# Side-chain changes in a minibinder against a putative ester cyclase

The surface covered by this 92-residue minibinder belonged to a putative ester cyclase from Thermomonosporaceae. It combined an arginine-rich stretch of loop, helix and strand with a neighbouring patch of mostly nonpolar side chains.

Target sequence: MSTQTSVDVQEANKALARRWFREGWELGNIDIAEEIFDGDLMLRGRRVGPEGPKRSVLHRRTAFADMTVHIDLQVAEGDTVVTHFTTHARHVGDFCGVPPTGRVVTATGIVIWRIENGRVVEDRNTFDRWAVISQIDPVMTHARAG

Starting binder: DDDDDDDDKEAAMKFAKDIFEFYLKQPEEAQRYAREIARNGKNDRLRRLARLMLIAIDQVEEQYLFADGGNDDDDEEILEILLEYFLLLLNN

In silico complex, binder last:
Amino acid sequence: MSTQTSVDVQEANKALARRWFREGWELGNIDIAEEIFDGDLMLRGRRVGPEGPKRSVLHRRTAFADMTVHIDLQVAEGDTVVTHFTTHARHVGDFCGVPPTGRVVTATGIVIWRIENGRVVEDRNTFDRWAVISQIDPVMTHARAG
Amino acid sequence: DDDDDDDDKEAAMKFAKDIFEFYLKQPEEAQRYAREIARNGKNDRLRRLARLMLIAIDQVEEQYLFADGGNDDDDEEILEILLEYFLLLLNN
């Protein structure tokens, strides 16, 4: 089995991110996390392993259904990939104290991965929870200048 | 004044600390209580505060706790992280 000498490592790392968003987040095929994330995956200095990403997908699916992910931008340097994404999902369960509204929400996020030997070894991320809240409870976020 | 009051923020932080300490001991019960306040609290301010606490919990659970359930040696650190997130949300 040829290992990796015929593949641009940075492009392979970008493809790994796209595979997780498609299989894990969109399709719910969370067991693929065992192939994508290192057994000692670090999240903000804590060792979480592949169970971290699996639980994150399952947790989000308690409140949101029909999730789609569009990758807006990917940048790679060295062993690091940055992915900016936009997601759509339908609000079908409690989210932060807001009962299901049935609304389709749009929100963005950024994931920063360090990848070694084809597996994610470190994950840093942010997700725009304010965008979600403002779409399901517009009175709370009524816009004001300033 | 009409926007913020340092006493109001101090009271909000004290309330959040009590809820987060409850969360660290009984996470499901604390979240149920916070959800009740967020939905049925007696005034808009209380409902907003409960929602912000739940947002902070959601973020911490996603970023720090999902694979590390049951490790209570981190309670003081997690409490500080929760309060930091809540303060950032409160100032937003």

The arginines included the target's R44, R46, R60 and R129, while its C96, V98, I133 and M140 lined the nonpolar patch. Binder helix 3 ran across both regions, with helix 2 beside the target's D94–P99 loop and helix 4 near its R46.

All structures and shifts in binding described here were computed, and none was measured. Each variant was made from the reference, meaning the best design up to that point, and compared with it. Every change was in the binder.

## A67V

A67V left predicted affinity about the same. This loop alanine had rested against the target's V48. Valine leaned on the target's R55 instead, and binder L65 picked up contacts with target L43, V48 and G52. The loop apparently found another, equally acceptable arrangement, and the starting design remained the reference.

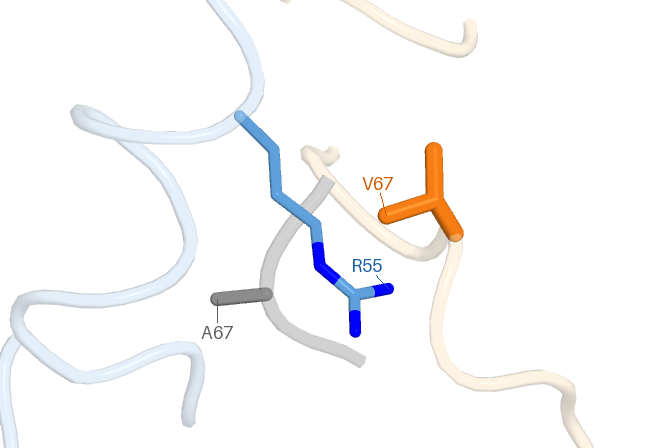
A67V near target R55, with the old binder overlaid on the new pose: old side chain gray, new one orange, target residues blue. Each close-up shows one of several predicted models, with close polar atoms joined by dashes; the description keeps to bonds found in a majority of the models.

## Y64M and I78H

With Y64M and I78H together, predicted affinity decreased. The helix 3 tyrosine had lain against target R44 and R46, whereas methionine only grazed R46, V48 and G52. In helix 4, histidine lost the isoleucine's faint contact with R46, and binder A67 also left target V48. Poorer packing along this edge may have been responsible, though the two changes could not be separated. Neither was kept.

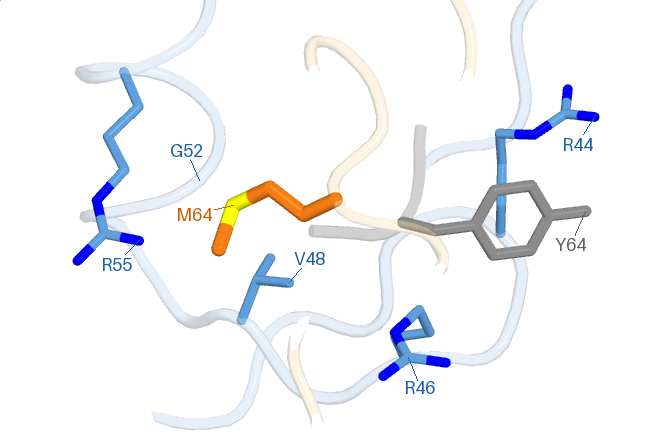
Y64M with target R44, R46, V48, G52 and R55.

## A67S and D68R

Pairing A67S with D68R made little difference to predicted affinity. Serine sat against target V48 just as alanine had, and binder position 68 only brushed target R55 with either charge. The loop was probably too loosely engaged for the charge reversal to matter, and the reference stayed.

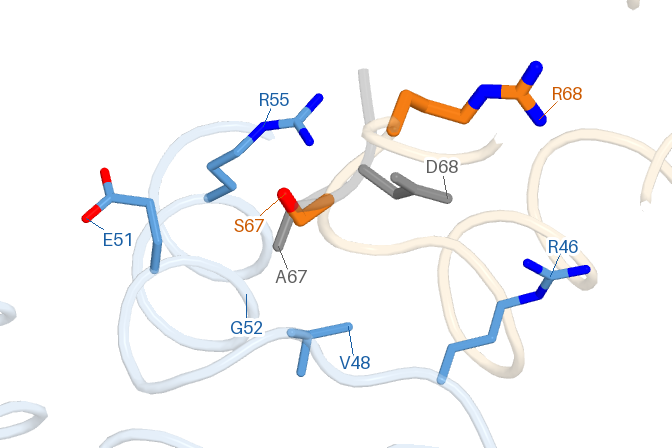
A67S and D68R near target R46, V48, E51, G52 and R55.

## D58T and E62N

Predicted affinity decreased sharply with D58T and E62N. Both acids belonged to helix 3. D58 had formed salt bridges with target R60 and R129, hydrogen-bonded to H59 and touched C96, while E62 had paired with R60 and hydrogen-bonded to S56.

The variant could not be placed reliably on the target, so its contacts were unknown. Threonine and asparagine can hydrogen-bond but carry no charge to balance arginines, which probably explained the drop. The share due to each was unresolved, and both were discarded.

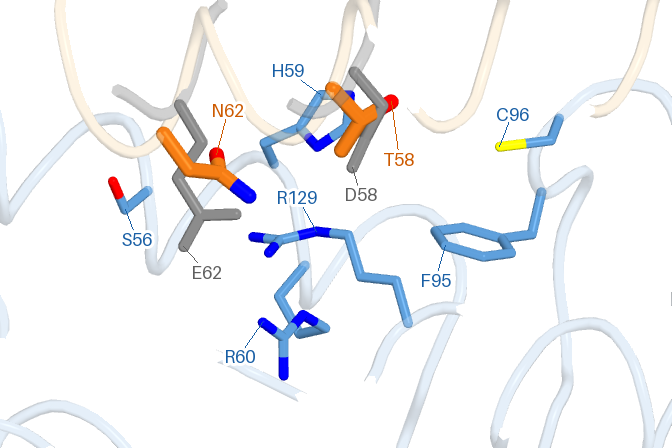
D58T and E62N with target S56, H59, R60, F95, C96 and R129.

## R39Y and N92Q

The combination of R39Y and N92Q increased predicted affinity. In helix 2, arginine had made a salt bridge to target D94 and touched P99. Tyrosine hydrogen-bonded to D94 and lay along D94, G97 and P99. A flat ring tipped with a hydroxyl plausibly suited this loop, since it could cover glycine and proline while still engaging the acid.

At the binder's C-terminus, N92 had only skimmed target W130, whereas Q92 made a backbone-mediated hydrogen bond with target R144. Binder R51 also shifted from target V98 to G97. Neither change was tested alone, so the credit belonged to the pair, and both entered the new reference.

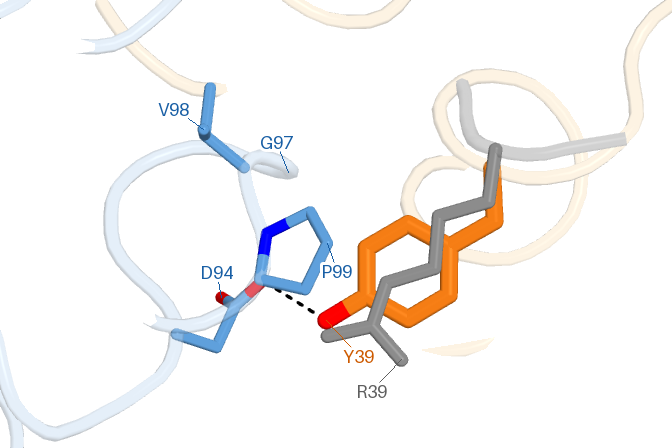
R39Y beside target D94, G97, V98 and P99.

## G70I

Predicted affinity hardly moved with G70I. Neither glycine nor isoleucine held a lasting contact with the target from this loop position, so the added hydrophobic surface had no evident partner. Binder D74 lost its salt bridge to target R46 without apparent cost. The change was not adopted.

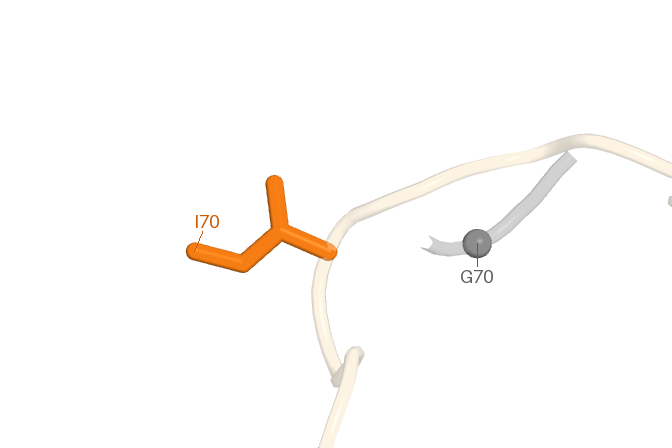
G70I with the old binder overlaid on the new pose and no target residue close enough to draw.

## I55L

I55L brought an increase in predicted affinity. From helix 3, isoleucine had reached target C96, R129 and I133. Leucine retained these and added F95 and W130. The two side chains are isomers, but leucine branches farther from the backbone, which probably let it fit better against the aromatic residues.

Binder R51 regained target V98, while hydrogen bonds from binder D58 to target H59 and from binder F66 to target R55 disappeared. Better nonpolar packing seemed to outweigh those losses, and L55 joined Y39 and Q92 in the reference.

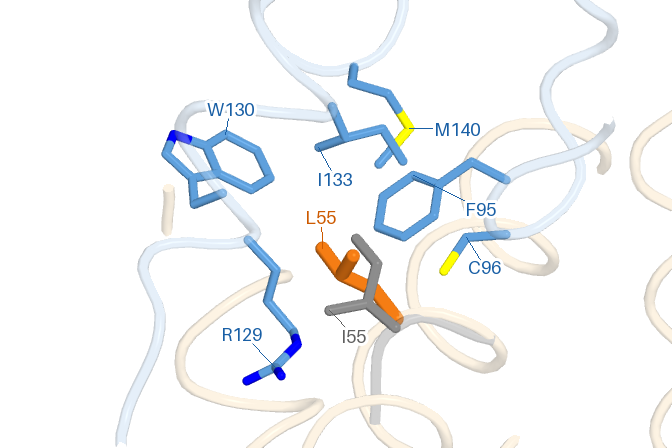
I55L among target F95, C96, R129, W130, I133 and M140.

## R51L

R51L decreased predicted affinity. This helix 3 arginine had lain against target G97, V98, D137 and M140, with a hydrogen bond to the G97 backbone and a salt bridge to D137. Leucine could form neither bond and settled against target W130, I133 and M140.

Helix 2 was affected too: binder A38 left target G97, and Y39 lost its hold on D94. New contacts from binder R35, L52 and D58 did not compensate. Arginine, which was retained, appeared to secure the target loop in a way that extra hydrophobic contact could not.

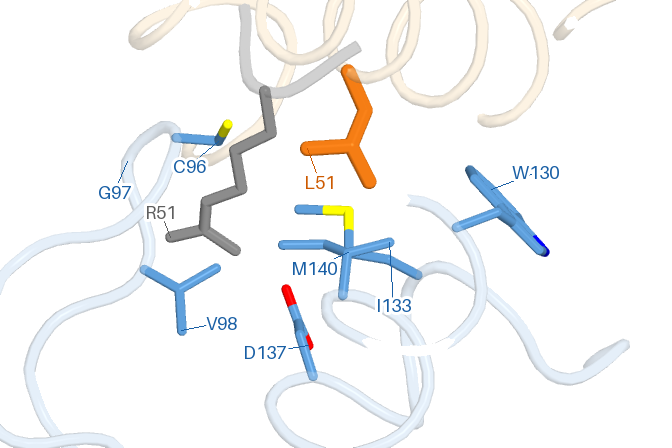
R51L with target C96, G97, V98, W130, I133, D137 and M140.

## Q59E

For Q59E, predicted affinity was essentially unchanged. The helix 3 glutamine already touched target R129, and glutamate added a salt bridge to it. Binder Q63 also gained a hydrogen bond to target R44. Because binder D58 already paired with R129, another acid may have offered too little to repay the cost of shedding its bound water. The reference kept glutamine.

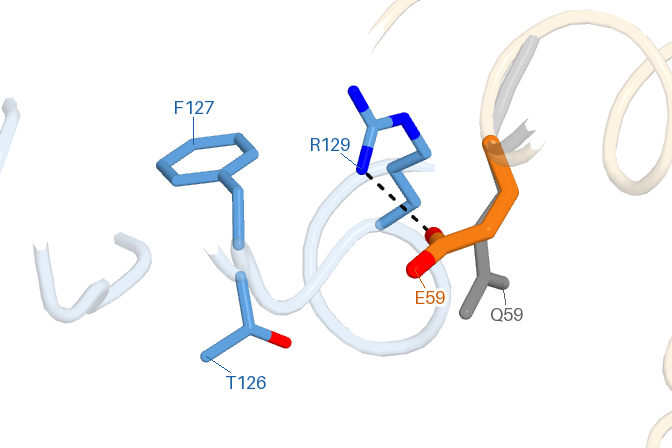
Q59E near target T126, F127 and R129.

## K14E and Q59E

Combining K14E with Q59E gave no clear shift in predicted affinity. Position 14, in binder helix 1, stayed off the target with either charge. E59 again bridged to target R129, and hydrogen bonds appeared from binder Q63 to target R44 and from the A67 backbone to target R55. Making the binder more negative away from the interface seemed to add nothing, and the reference stood.

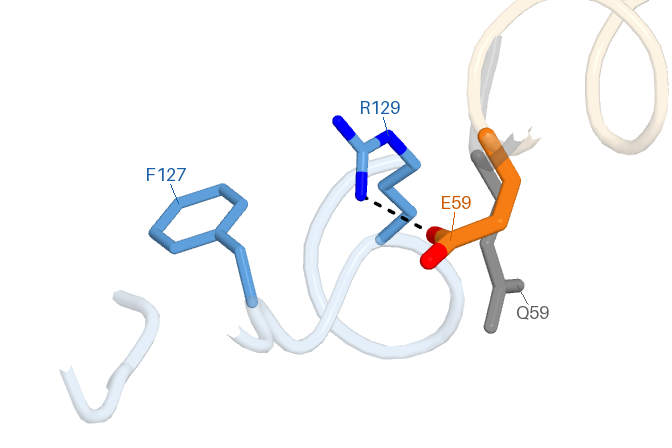
Q59E beside target F127 and R129.

## Q59E and F66N

Q59E with F66N also held predicted affinity level. The loop phenylalanine had no persistent target contact in the reference. Asparagine nestled against target G52, hydrogen-bonded to its backbone and made a backbone-mediated bond with target R55. The E59–R129 and Q63–R44 links from binder to target returned. These probably exposed polar contacts may simply have replaced bonds to water, and neither change was kept.

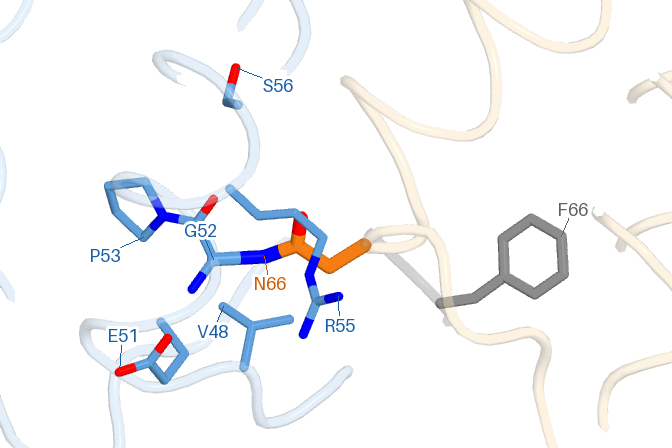
F66N near target V48, E51, G52, P53, R55 and S56, with the old binder overlaid on the new pose.

## Q59E and Y64Q

Predicted affinity stayed comparable when Q59E was paired with Y64Q. Tyrosine had rested on target R44. Glutamine moved over to target L43, V48 and G52, hydrogen-bonding to the G52 backbone and to R55 and S56. E59 bridged to target R129 and binder D58 regained its bond to target H59, but binder D74 lost its salt bridge to R46. The trade looked even, suggesting that position 64 did not require a ring. The reference was unchanged.

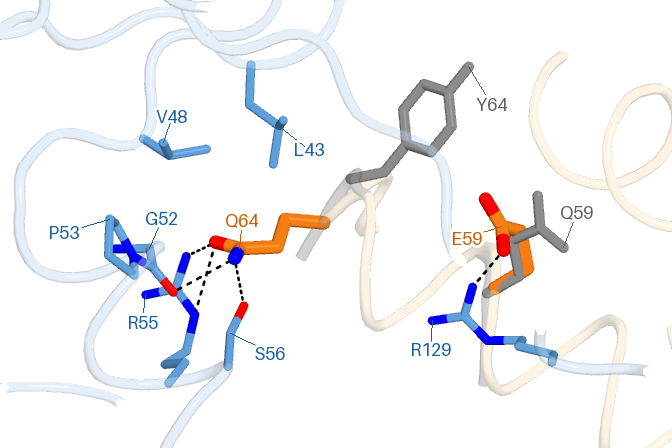
Y64Q and Q59E with target L43, V48, G52, P53, R55, S56 and R129, the old binder overlaid on the new pose.

## E62D

Shortening an acid with E62D had no appreciable effect on predicted affinity. Glutamate had paired with target R60 and hydrogen-bonded to S56 and N125. Aspartate gave up those hydrogen bonds but formed salt bridges with both R60 and R129. Alongside the D58T and E62N result, this suggested that charge mattered more here than exact reach. E62 stayed.

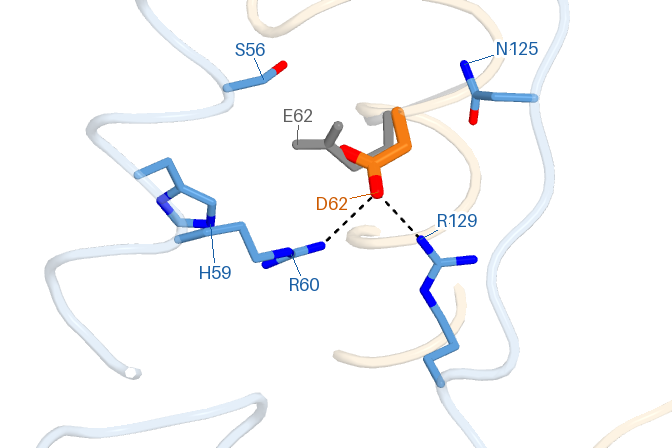
E62D with target S56, H59, R60, N125 and R129.

## A38G

A38G was neutral for predicted affinity. The alanine methyl in helix 2 had touched target G97, which glycine scarcely reached, while binder Y39 gained contact with target V98. The methyl seemed dispensable, perhaps because the neighbouring ring covered the loop, but alanine remained in the reference.

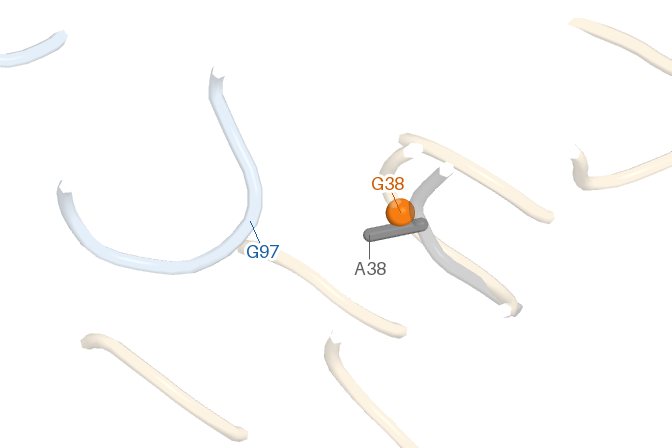
A38G opposite target G97.

## Y64W and D68W

Introducing Y64W and D68W left predicted affinity much as it was. W64 lay against target R44 as tyrosine had, and W68, like the loop aspartate before it, only grazed target R46. The larger rings found no new partners, which probably explained the flat result. Neither was carried forward.

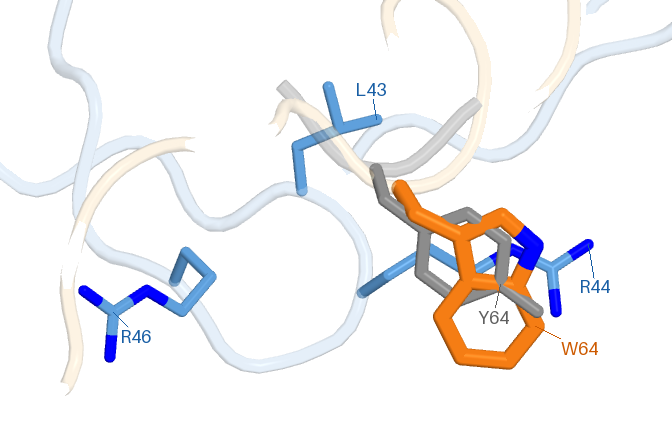
Y64W beside target L43, R44 and R46.

## R51F

R51F caused a large decrease in predicted affinity. Like leucine, phenylalanine turned to target W130, I133 and M140, abandoning the arginine's bonds to D137 and the G97 backbone. Binder A38 again lost target G97 and Y39 lost D94, and gains at binder R35, D58 and Q59 did not make up for it.

Both hydrophobic replacements thus pointed to the value of arginine's polar tip, and R51 stayed. The contacts did not explain why phenylalanine fared worse than leucine.

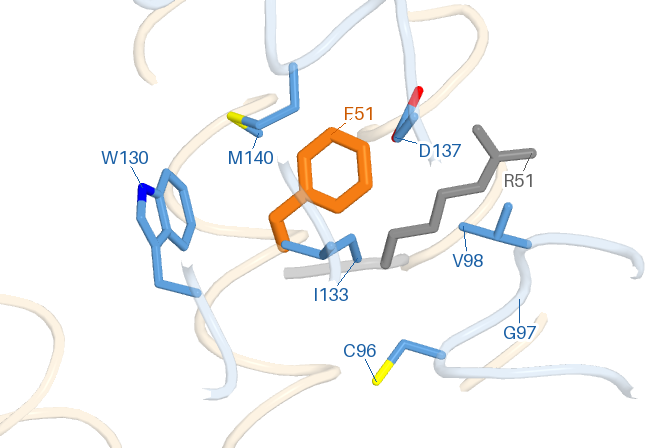
R51F with target C96, G97, V98, W130, I133, D137 and M140.

## R48V and I78V

Predicted affinity decreased for R48V with I78V. Binder R48, in helix 3, had touched target M140 and hydrogen-bonded to its backbone, and valine kept only the nonpolar contact. V78 lost the slight contact with target R46. Binder Y39 also lay less closely against target D94, although D58 regained its bond to target H59.

The missing M140 hydrogen bond was a plausible cause, but I78 had also been replaced in an earlier variant that fared worse, so it could not be ruled out. Both changes were dropped.

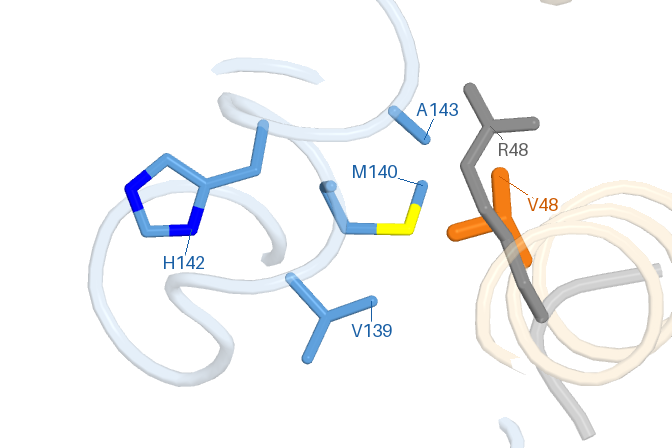
R48V near target V139, M140, H142 and A143.

## D74E

D74E produced no real change in predicted affinity. From helix 4, either acid lay against target R46 and formed a salt bridge with it. The flexible arginine could presumably accommodate both lengths, and the reference kept aspartate.

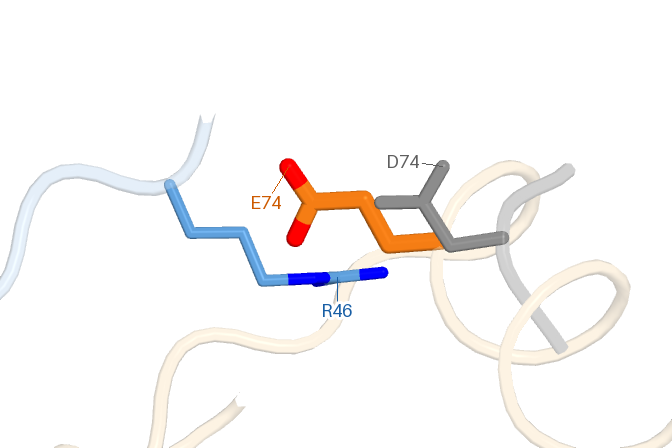
D74E beside target R46.

## The best design and what the target favored

The best design carried R39Y, I55L and N92Q. Its predicted affinity was far higher than the starting binder's, and its interface was modelled with confidence. In that complex, binder Q92 rested against target W130.

Final binder: DDDDDDDDKEAAMKFAKDIFEFYLKQPEEAQRYAREIAYNGKNDRLRRLARLMLLAIDQVEEQYLFADGGNDDDDEEILEILLEYFLLLLNQ

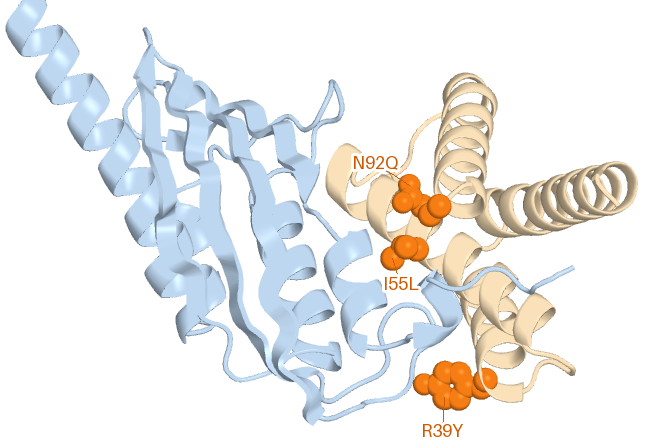
The whole final complex, with the target pale blue, the binder pale orange and side chains that differ from the start as orange spheres.

The predictions favored a binder anchored through helix 3. Position 55 did better with leucine than isoleucine, reaching the target's F95 and W130 as well as C96 and I133. Position 51 called for arginine, linking target D137 to the G97 backbone. Acids at 58 and 62 suited target R60 and R129, with either aspartate or glutamate acceptable at 62. Evidence from paired changes also supported tyrosine at 39 over the target's D94–P99 loop, accompanied by Q92, and keeping R48 and I78.

The predictions argued against hydrophobic replacements for binder R51 and against neutralizing D58 and E62 together. Extra charge at 59 and extra bulk or hydrogen bonds across binder positions 64–70 brought no predicted gain. What this target appeared to want was a well-fitted nonpolar contact flanked by matching charges.